# A nanobody against TabA

## The starting interface

The starting design was a 122-residue nanobody (VHH) directed at the bacterial toxin-antitoxin biofilm protein TabA.

Target sequence: MVIDTLDNAHRYECLHPRFKAAFDFLRNPSVNELPAGRTDLAGDALFALTQSYETRPIQEGKLEAHRRYIDIQFLVDGEEFVGYAPLTNQKVSAPHDDAKDIAFYEGEAWFTLLRKNMFAIFFPQDAHLPSRHTDKPSAVKKIVLKIAVSS

Starting design: QVQLVESGGGLVQPGGSLRLSCAASGFTFSDYSMTWVRQAPGKGPEWIADISRSGRTLRDDSTKGRFTISRDNAKNTLYLQMTSLKPEDTALYYCTAQDTEHLSSPFIKFYRGPGTQVTVSS

Predicted complex (target, then binder):
């Protein structure tokens, strides 16, 4: 798991062949003007989901993980707490759904704040619980880059 | 069948006002984030504003203070109140809907209406 600012993204570009293209997309100021929707950078191998939503309480969420895609979650506007736990022996809450590339887990998580111009990288072993608040709901605009694990 | 239908566009003089509507059907409107987008001829789509299920908003800075997004969940309708209109606001205005229950799925659905034309000309 990585959490950092866009200015430091170059430090992590060696972690996958498509990360440079992913971070170059986020560095373009025009992404702040994207409407909600999907943007293909390299078909299903690399695409962006622009999303807008209201955060939910920490207590209402479950840990999730993906098998086919790495997430780069970038905050365009607003703020949210994101939970993290390494996948080990957590009880499965919902088994992996191949159609949605998601499974859910029970367990404790460490929470940190994700703010405008920050990103988090979640690999398949990184269970995460995004889109949370501790006190007040927040309106969030976020870009989730999906990078296929195998190129 | 999911349907979004925009209305309220037309020809207006600079400095004028319009109220756009987006009528939604075929899904549970109150579960969706809604967005206004515009597209001028020869340009890409331009985000205007988002509104959450409960009415919290985000807006583009360039239209801040002139355009106000709102929704009426009882009427399944999204609104855009536009004031102090300028010739550069001339565009096709359309709404989009986003499901907020499957945010992390690569197969999340986005719906879009056909749009309503706004023309600002003297």

All structures and binding outcomes here were computed predictions, not measurements. Residues are numbered sequentially along each chain, without an antibody numbering scheme.

The nanobody lay across the target's strands. In CDR1 and CDR2, binder S33 and D50 hydrogen-bonded to target S52, while binder S52, S54 and R56 gathered around target E54. CDR3 stretched from target A36 and G37, over L49 and Q51, to the loop carrying K100. The framework took part too, with binder V37 and W47 resting on target P35.

Each round edited the incumbent, the best design up to that point, and was compared with it.

## CDR3 and the edge of CDR2

In round 1, F110I appeared detrimental to predicted binding. Isoleucine still lay against target A36 and G37, as phenylalanine had, and binder P45 gained contact with target P35. The contacts did not explain the loss, though a flat ring may cover such small residues better than a branched chain does. F110 stayed.

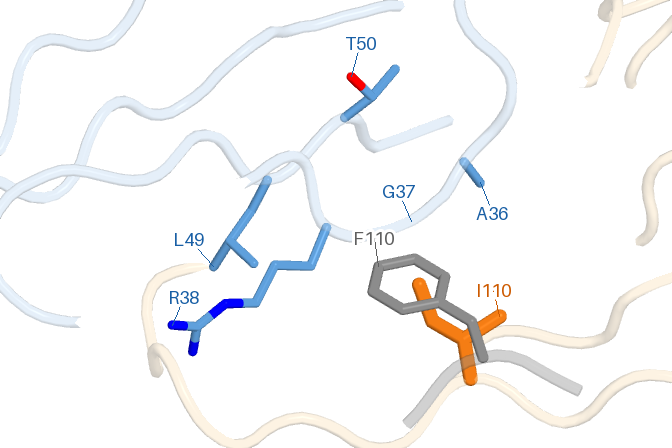
F110I beside target A36, G37, L49 and T50, with the old side chain in gray, the new one in orange and target residues in blue. Each close-up shows one of several predicted models, with close polar atoms joined by dashes; some don't hold up in repeat predictions, and the text doesn't count them.

In round 2, the binder with R53W and F107N was predicted to outbind the incumbent. Binder R53 had sat near the like charge of target R56, whereas tryptophan packed against target E54 and R56. In CDR3, F107 had leaned on target A99 and K100; asparagine instead hydrogen-bonded to the A99 backbone, and binder S105 settled against K100. Relief of repulsion and a better polar fit were both plausible, but this round could not separate them. Both edits were carried forward.

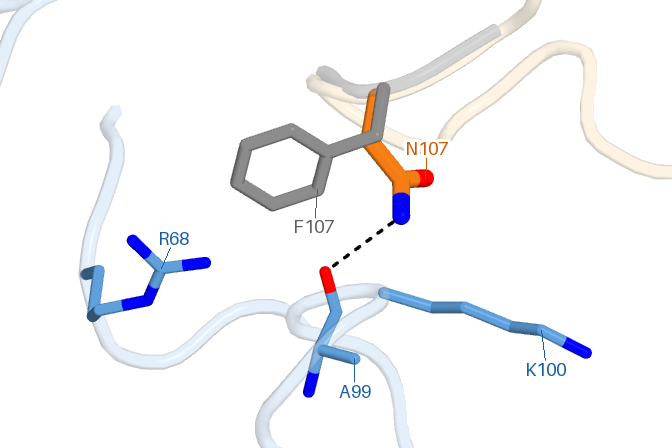
F107N with target R68, A99 and K100.

## The strand from target L49 to E54

Round 3 tried D50K, and predicted binding moved sharply downward. The CDR2 aspartate had touched and hydrogen-bonded to target S52. The lysine variant could not be placed reliably, so its contacts were unknown. A long, positive side chain probably suited neither the space nor the nearby target K141. The edit was dropped.

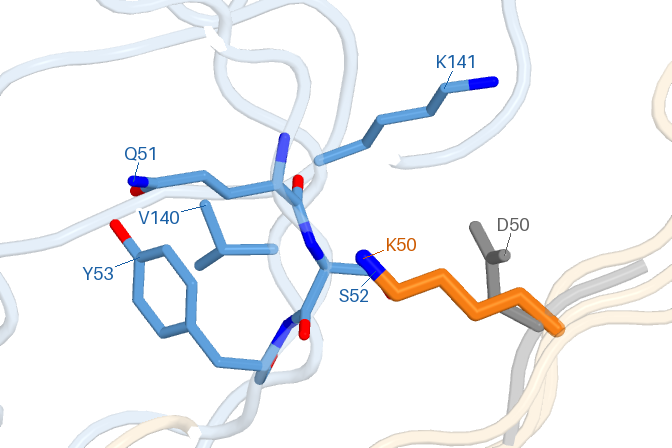
D50K laid onto the earlier design's pose, near target S52, Y53 and K141.

Round 4 tested I108V, and the computed verdict was a loss. Both side chains rested on target L49. Valine is one carbon shorter, so it may have buried less of that hydrophobic surface beneath CDR3. The incumbent kept I108.

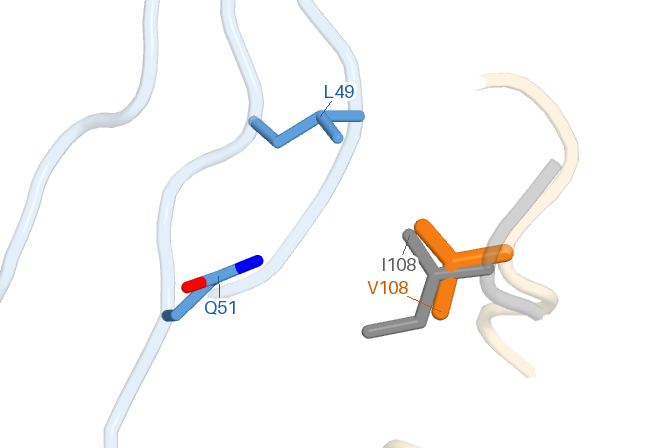
I108V next to target L49 and Q51.

In round 5, S105Y and I108F together were expected to lower affinity. Binder S105 had touched target K100 and hydrogen-bonded to its backbone, but tyrosine only grazed target L49, K100 and K146. Binder H102 also lost contact with K100, while F108 stayed on L49. A looser hold on the K100 loop was one likely cause, although the bulkier ring at 108 could have contributed. Neither edit was kept.

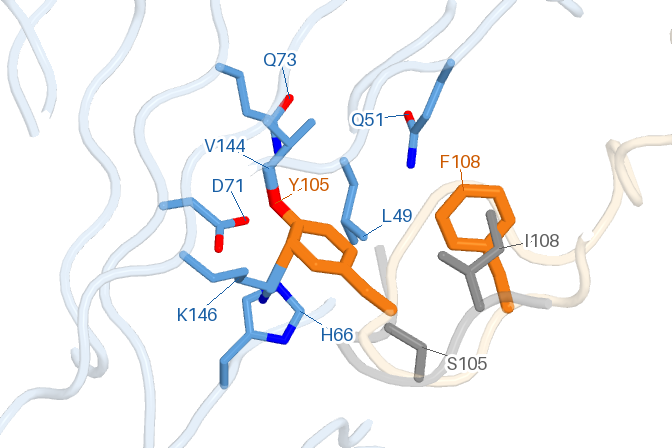
S105Y and I108F among target L49, Q51, V144 and K146.

In round 6, S33K appeared highly detrimental to modelled binding. The CDR1 serine had hydrogen-bonded to the backbone of target S52, and with lysine no dependable arrangement of the complex emerged. A hydroxyl reaching the target's backbone implies a close approach, which probably left too little room for lysine. S33 remained.

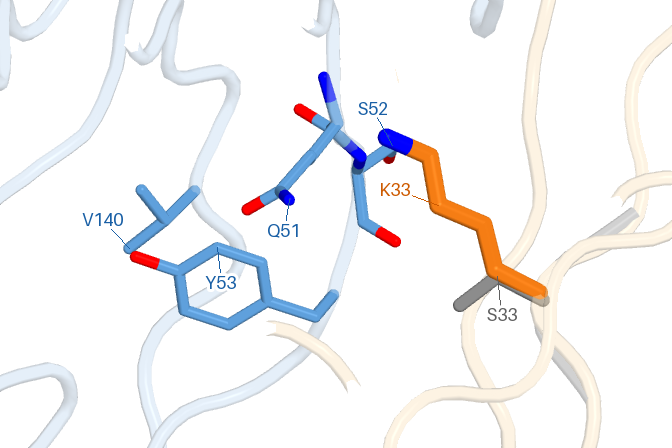
S33K superimposed on the earlier design's pose, with target Q51, S52 and Y53.

In round 7, the binder with D50E was predicted to underperform the incumbent by a wide margin. Aspartate had bonded to target S52, while the glutamate variant's placement was too uncertain to read. Since the charge was unchanged, this result suggested that the site was sensitive to side-chain length as well. D50 was retained.

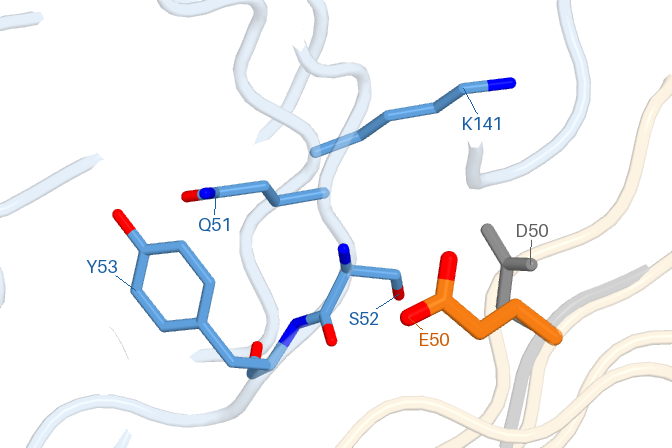
D50E overlaid on the earlier design's pose, beside target S52 and K141.

Round 8 made the binder edit S52R, and the predicted direction was steeply downward. Serine had hydrogen-bonded to target E54. Arginine gave up that bond, spread along target S52, Y53 and E54, and bonded to the backbone of target V140; binder Q98 also came against target S52. The added contacts apparently could not make up for replacing a compact partner of E54 with a bulky one. The edit was discarded.

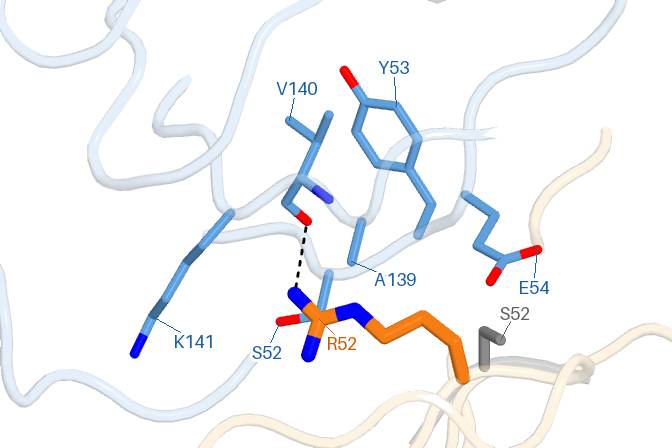
Binder S52R with target S52, Y53, E54 and V140.

## CDR1 and the base of CDR3

Round 9 tested D31K, and the computed verdict was a gain. Neither side chain at this CDR1 position held a steady contact with the target. Elsewhere, binder D50 gained a salt bridge to target K141, binder D60 no longer sat near the like charge of target E33, and binder P106 left target K100. The benefit was presumably indirect, through overall charge or a small shift in seating. D31K joined the incumbent.

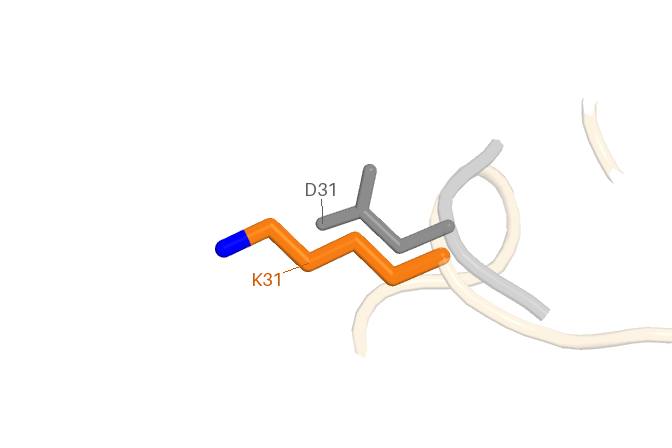
D31K, with no target residue close enough to be drawn.

In round 10, Q98N was expected to raise affinity. Glutamine had touched target Q51 and bonded to the backbone of target S52. Asparagine preserved those contacts, added a hydrogen bond to the S52 side chain and reached target A36. In the framework, P45 met target P35 and W47 met target D77, although some contacts of binder W53, S105 and P106 lapsed. The shorter amide may have let this region sit closer to the strand. Q98N was carried forward.

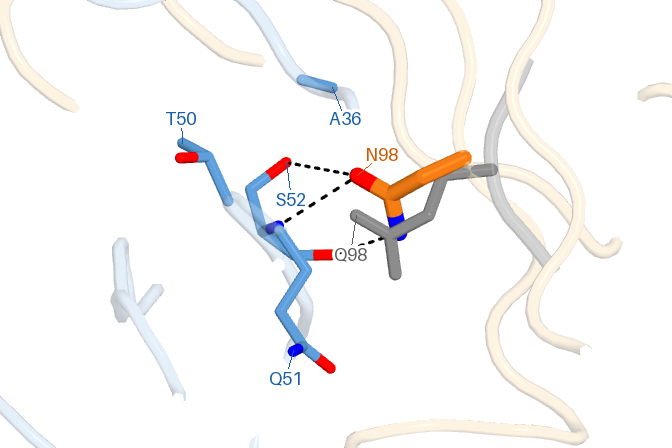
Q98N among target A36, T50, Q51 and S52.

In round 11, T35A appeared strongly detrimental to predicted binding. Threonine had only brushed target S52 and K141, and alanine made no lasting contact. Binder W47, however, lost its hold on target E33 and D77 and moved onto target P35. T35 may therefore have supported the neighbouring framework, a role its light target contacts would not reveal. It was left in place.

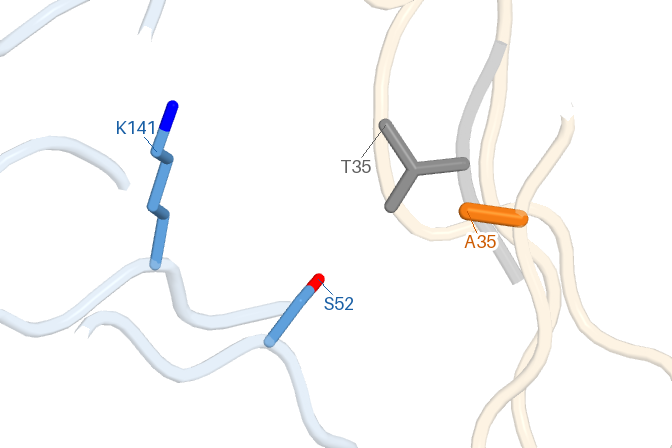
T35A near target S52 and K141.

## CDR2 and its neighbours along the strand

In round 12, the binder with D50T and F110E was predicted to fall far short of the incumbent. D50 had paired with target K141, and F110 had covered target A36, G37, L49 and T50. The variant gave no trustworthy pose. Removing a salt bridge and putting a charge on a largely nonpolar patch could each have been costly, and their shares were unresolved. Both edits were dropped.

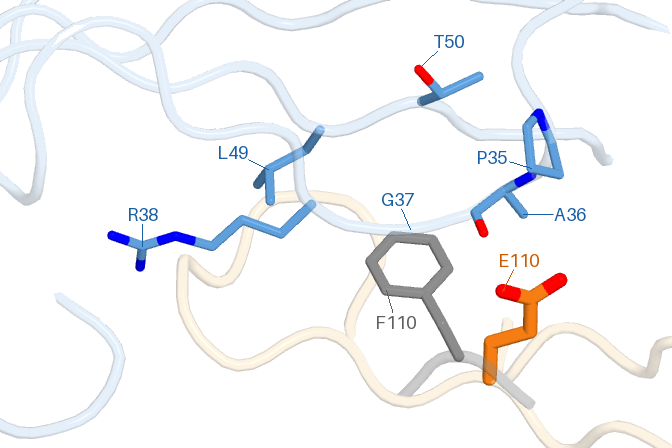
F110E with target A36, G37, L49 and T50.

Round 13 tried the reversion W53R, and predicted binding moved in neither direction. Tryptophan's contact with target E54 gave way to an arginine near the positive target R56. The binder's own R56 lost its salt bridge to target E54 and touched target S138. This tolerance hinted that F107N had mattered more in round 2, though the background had since changed. The incumbent kept W53.

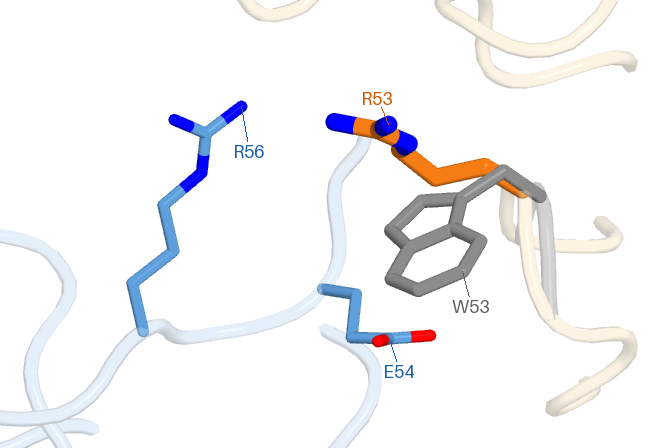
W53R beside target E54 and R56.

Round 14 tested S33T, and the computed verdict was a large loss. Like serine, threonine touched target S52 and bonded to its backbone. Farther away, the salt bridge from binder D50 to target K141 disappeared, and binder W47 lost its backbone bond to target E33 and its contact with target D77. The extra methyl group may have shifted a tight interface, consistent with the result for lysine. S33 stayed.

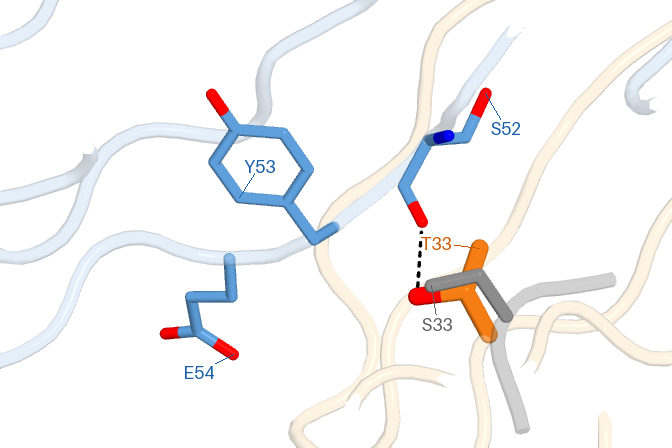
S33T against target S52, Y53 and E54.

## CDR3 over target L49 and K100

In round 15, I108V, now made on the updated incumbent, was expected to lower affinity greatly. Isoleucine here reached both target L49 and Q51, whereas valine reached only L49. Binder F110 picked up Q51 and binder P106 met target K100 and D101, without making up the difference. Isoleucine's wider role might explain why the penalty exceeded that of round 4. The edit was again rejected.

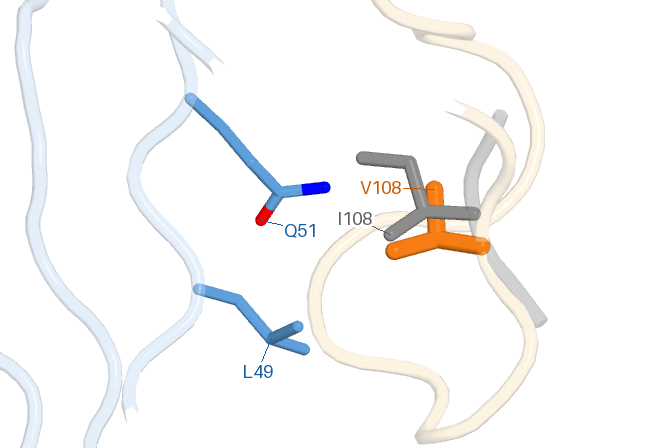
I108V with target L49 and Q51.

In round 16, N107D appeared inconsequential for predicted binding. Asparagine had rested against target K100, and aspartate formed a salt bridge with it, while binder S104 gained a hydrogen bond to target Q51. A charge pair on a loop can return little more than it costs to strip water from the partners, which may have been the case here. N107 was retained.

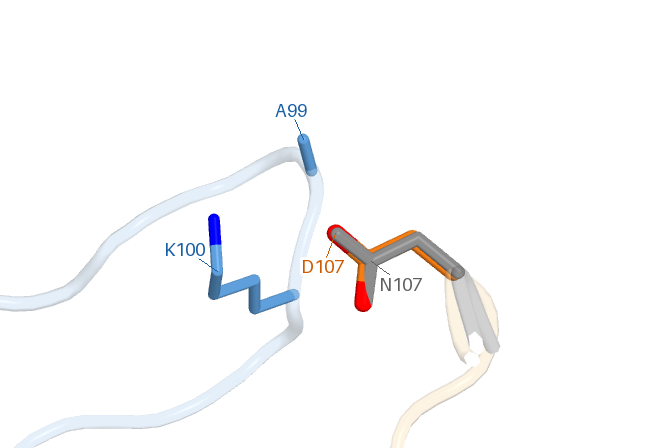
N107D beside target A99 and K100.

## Polar contacts at target S52 and E54

In round 17, the binder with S54G and N98Q was predicted to underperform the incumbent. Glycine bonded to target E54 through its backbone, replacing the bond from the serine side chain. Glutamine kept target Q51 and the S52 backbone but lost target A36 and the bond to the S52 side chain. Round 10 made the reversion a likely contributor, while the effect of S54G alone remained unknown. Neither edit was kept.

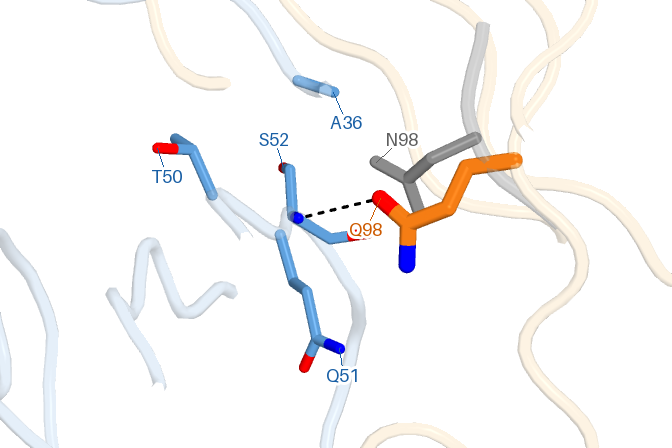
N98Q with target A36, Q51 and S52.

## The whole interface

The best design carried D31K, R53W, Q98N and F107N. It was predicted to bind far better than the start, and its interface was modelled with confidence.

Final design: QVQLVESGGGLVQPGGSLRLSCAASGFTFSKYSMTWVRQAPGKGPEWIADISWSGRTLRDDSTKGRFTISRDNAKNTLYLQMTSLKPEDTALYYCTANDTEHLSSPNIKFYRGPGTQVTVSS

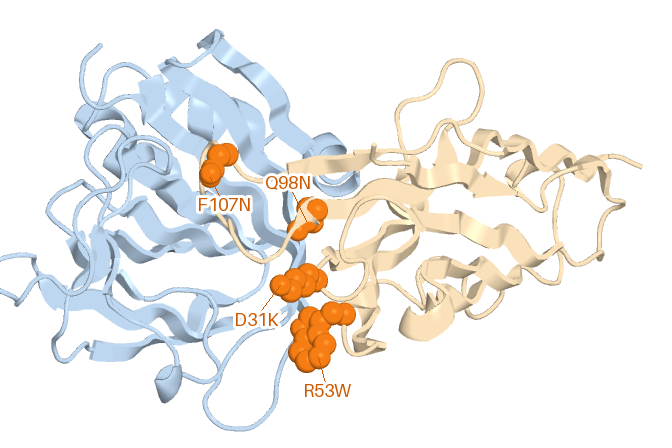
The final complex, with the target in pale blue, the binder in pale orange and the side chains that differ from the start as orange spheres.

The predictions favored short, polar side chains facing target S52 and E54. Binder S33 and N98 bonded to target S52, binder D50 lay beside it and paired with target K141, and binder S52 and S54 bonded to target E54. They also favored hydrophobic cover from CDR3, with isoleucine at 108 over target L49 and Q51 and phenylalanine at 110 over target A36 and G37. Binder T35 was preferred to alanine, perhaps because it helped keep framework W47 against target E33 and D77.

There was more freedom at the edges. Binder position 53 accepted tryptophan or arginine, 107 accepted asparagine or aspartate, and 31 did better with lysine than aspartate despite making no steady contact. The changes to avoid, by these predictions, were added bulk at binder positions 33, 50 and 52, a longer amide at 98, and smaller side chains at 35, 108 and 110. Even edits as conservative as S33T and D50E carried a large predicted cost.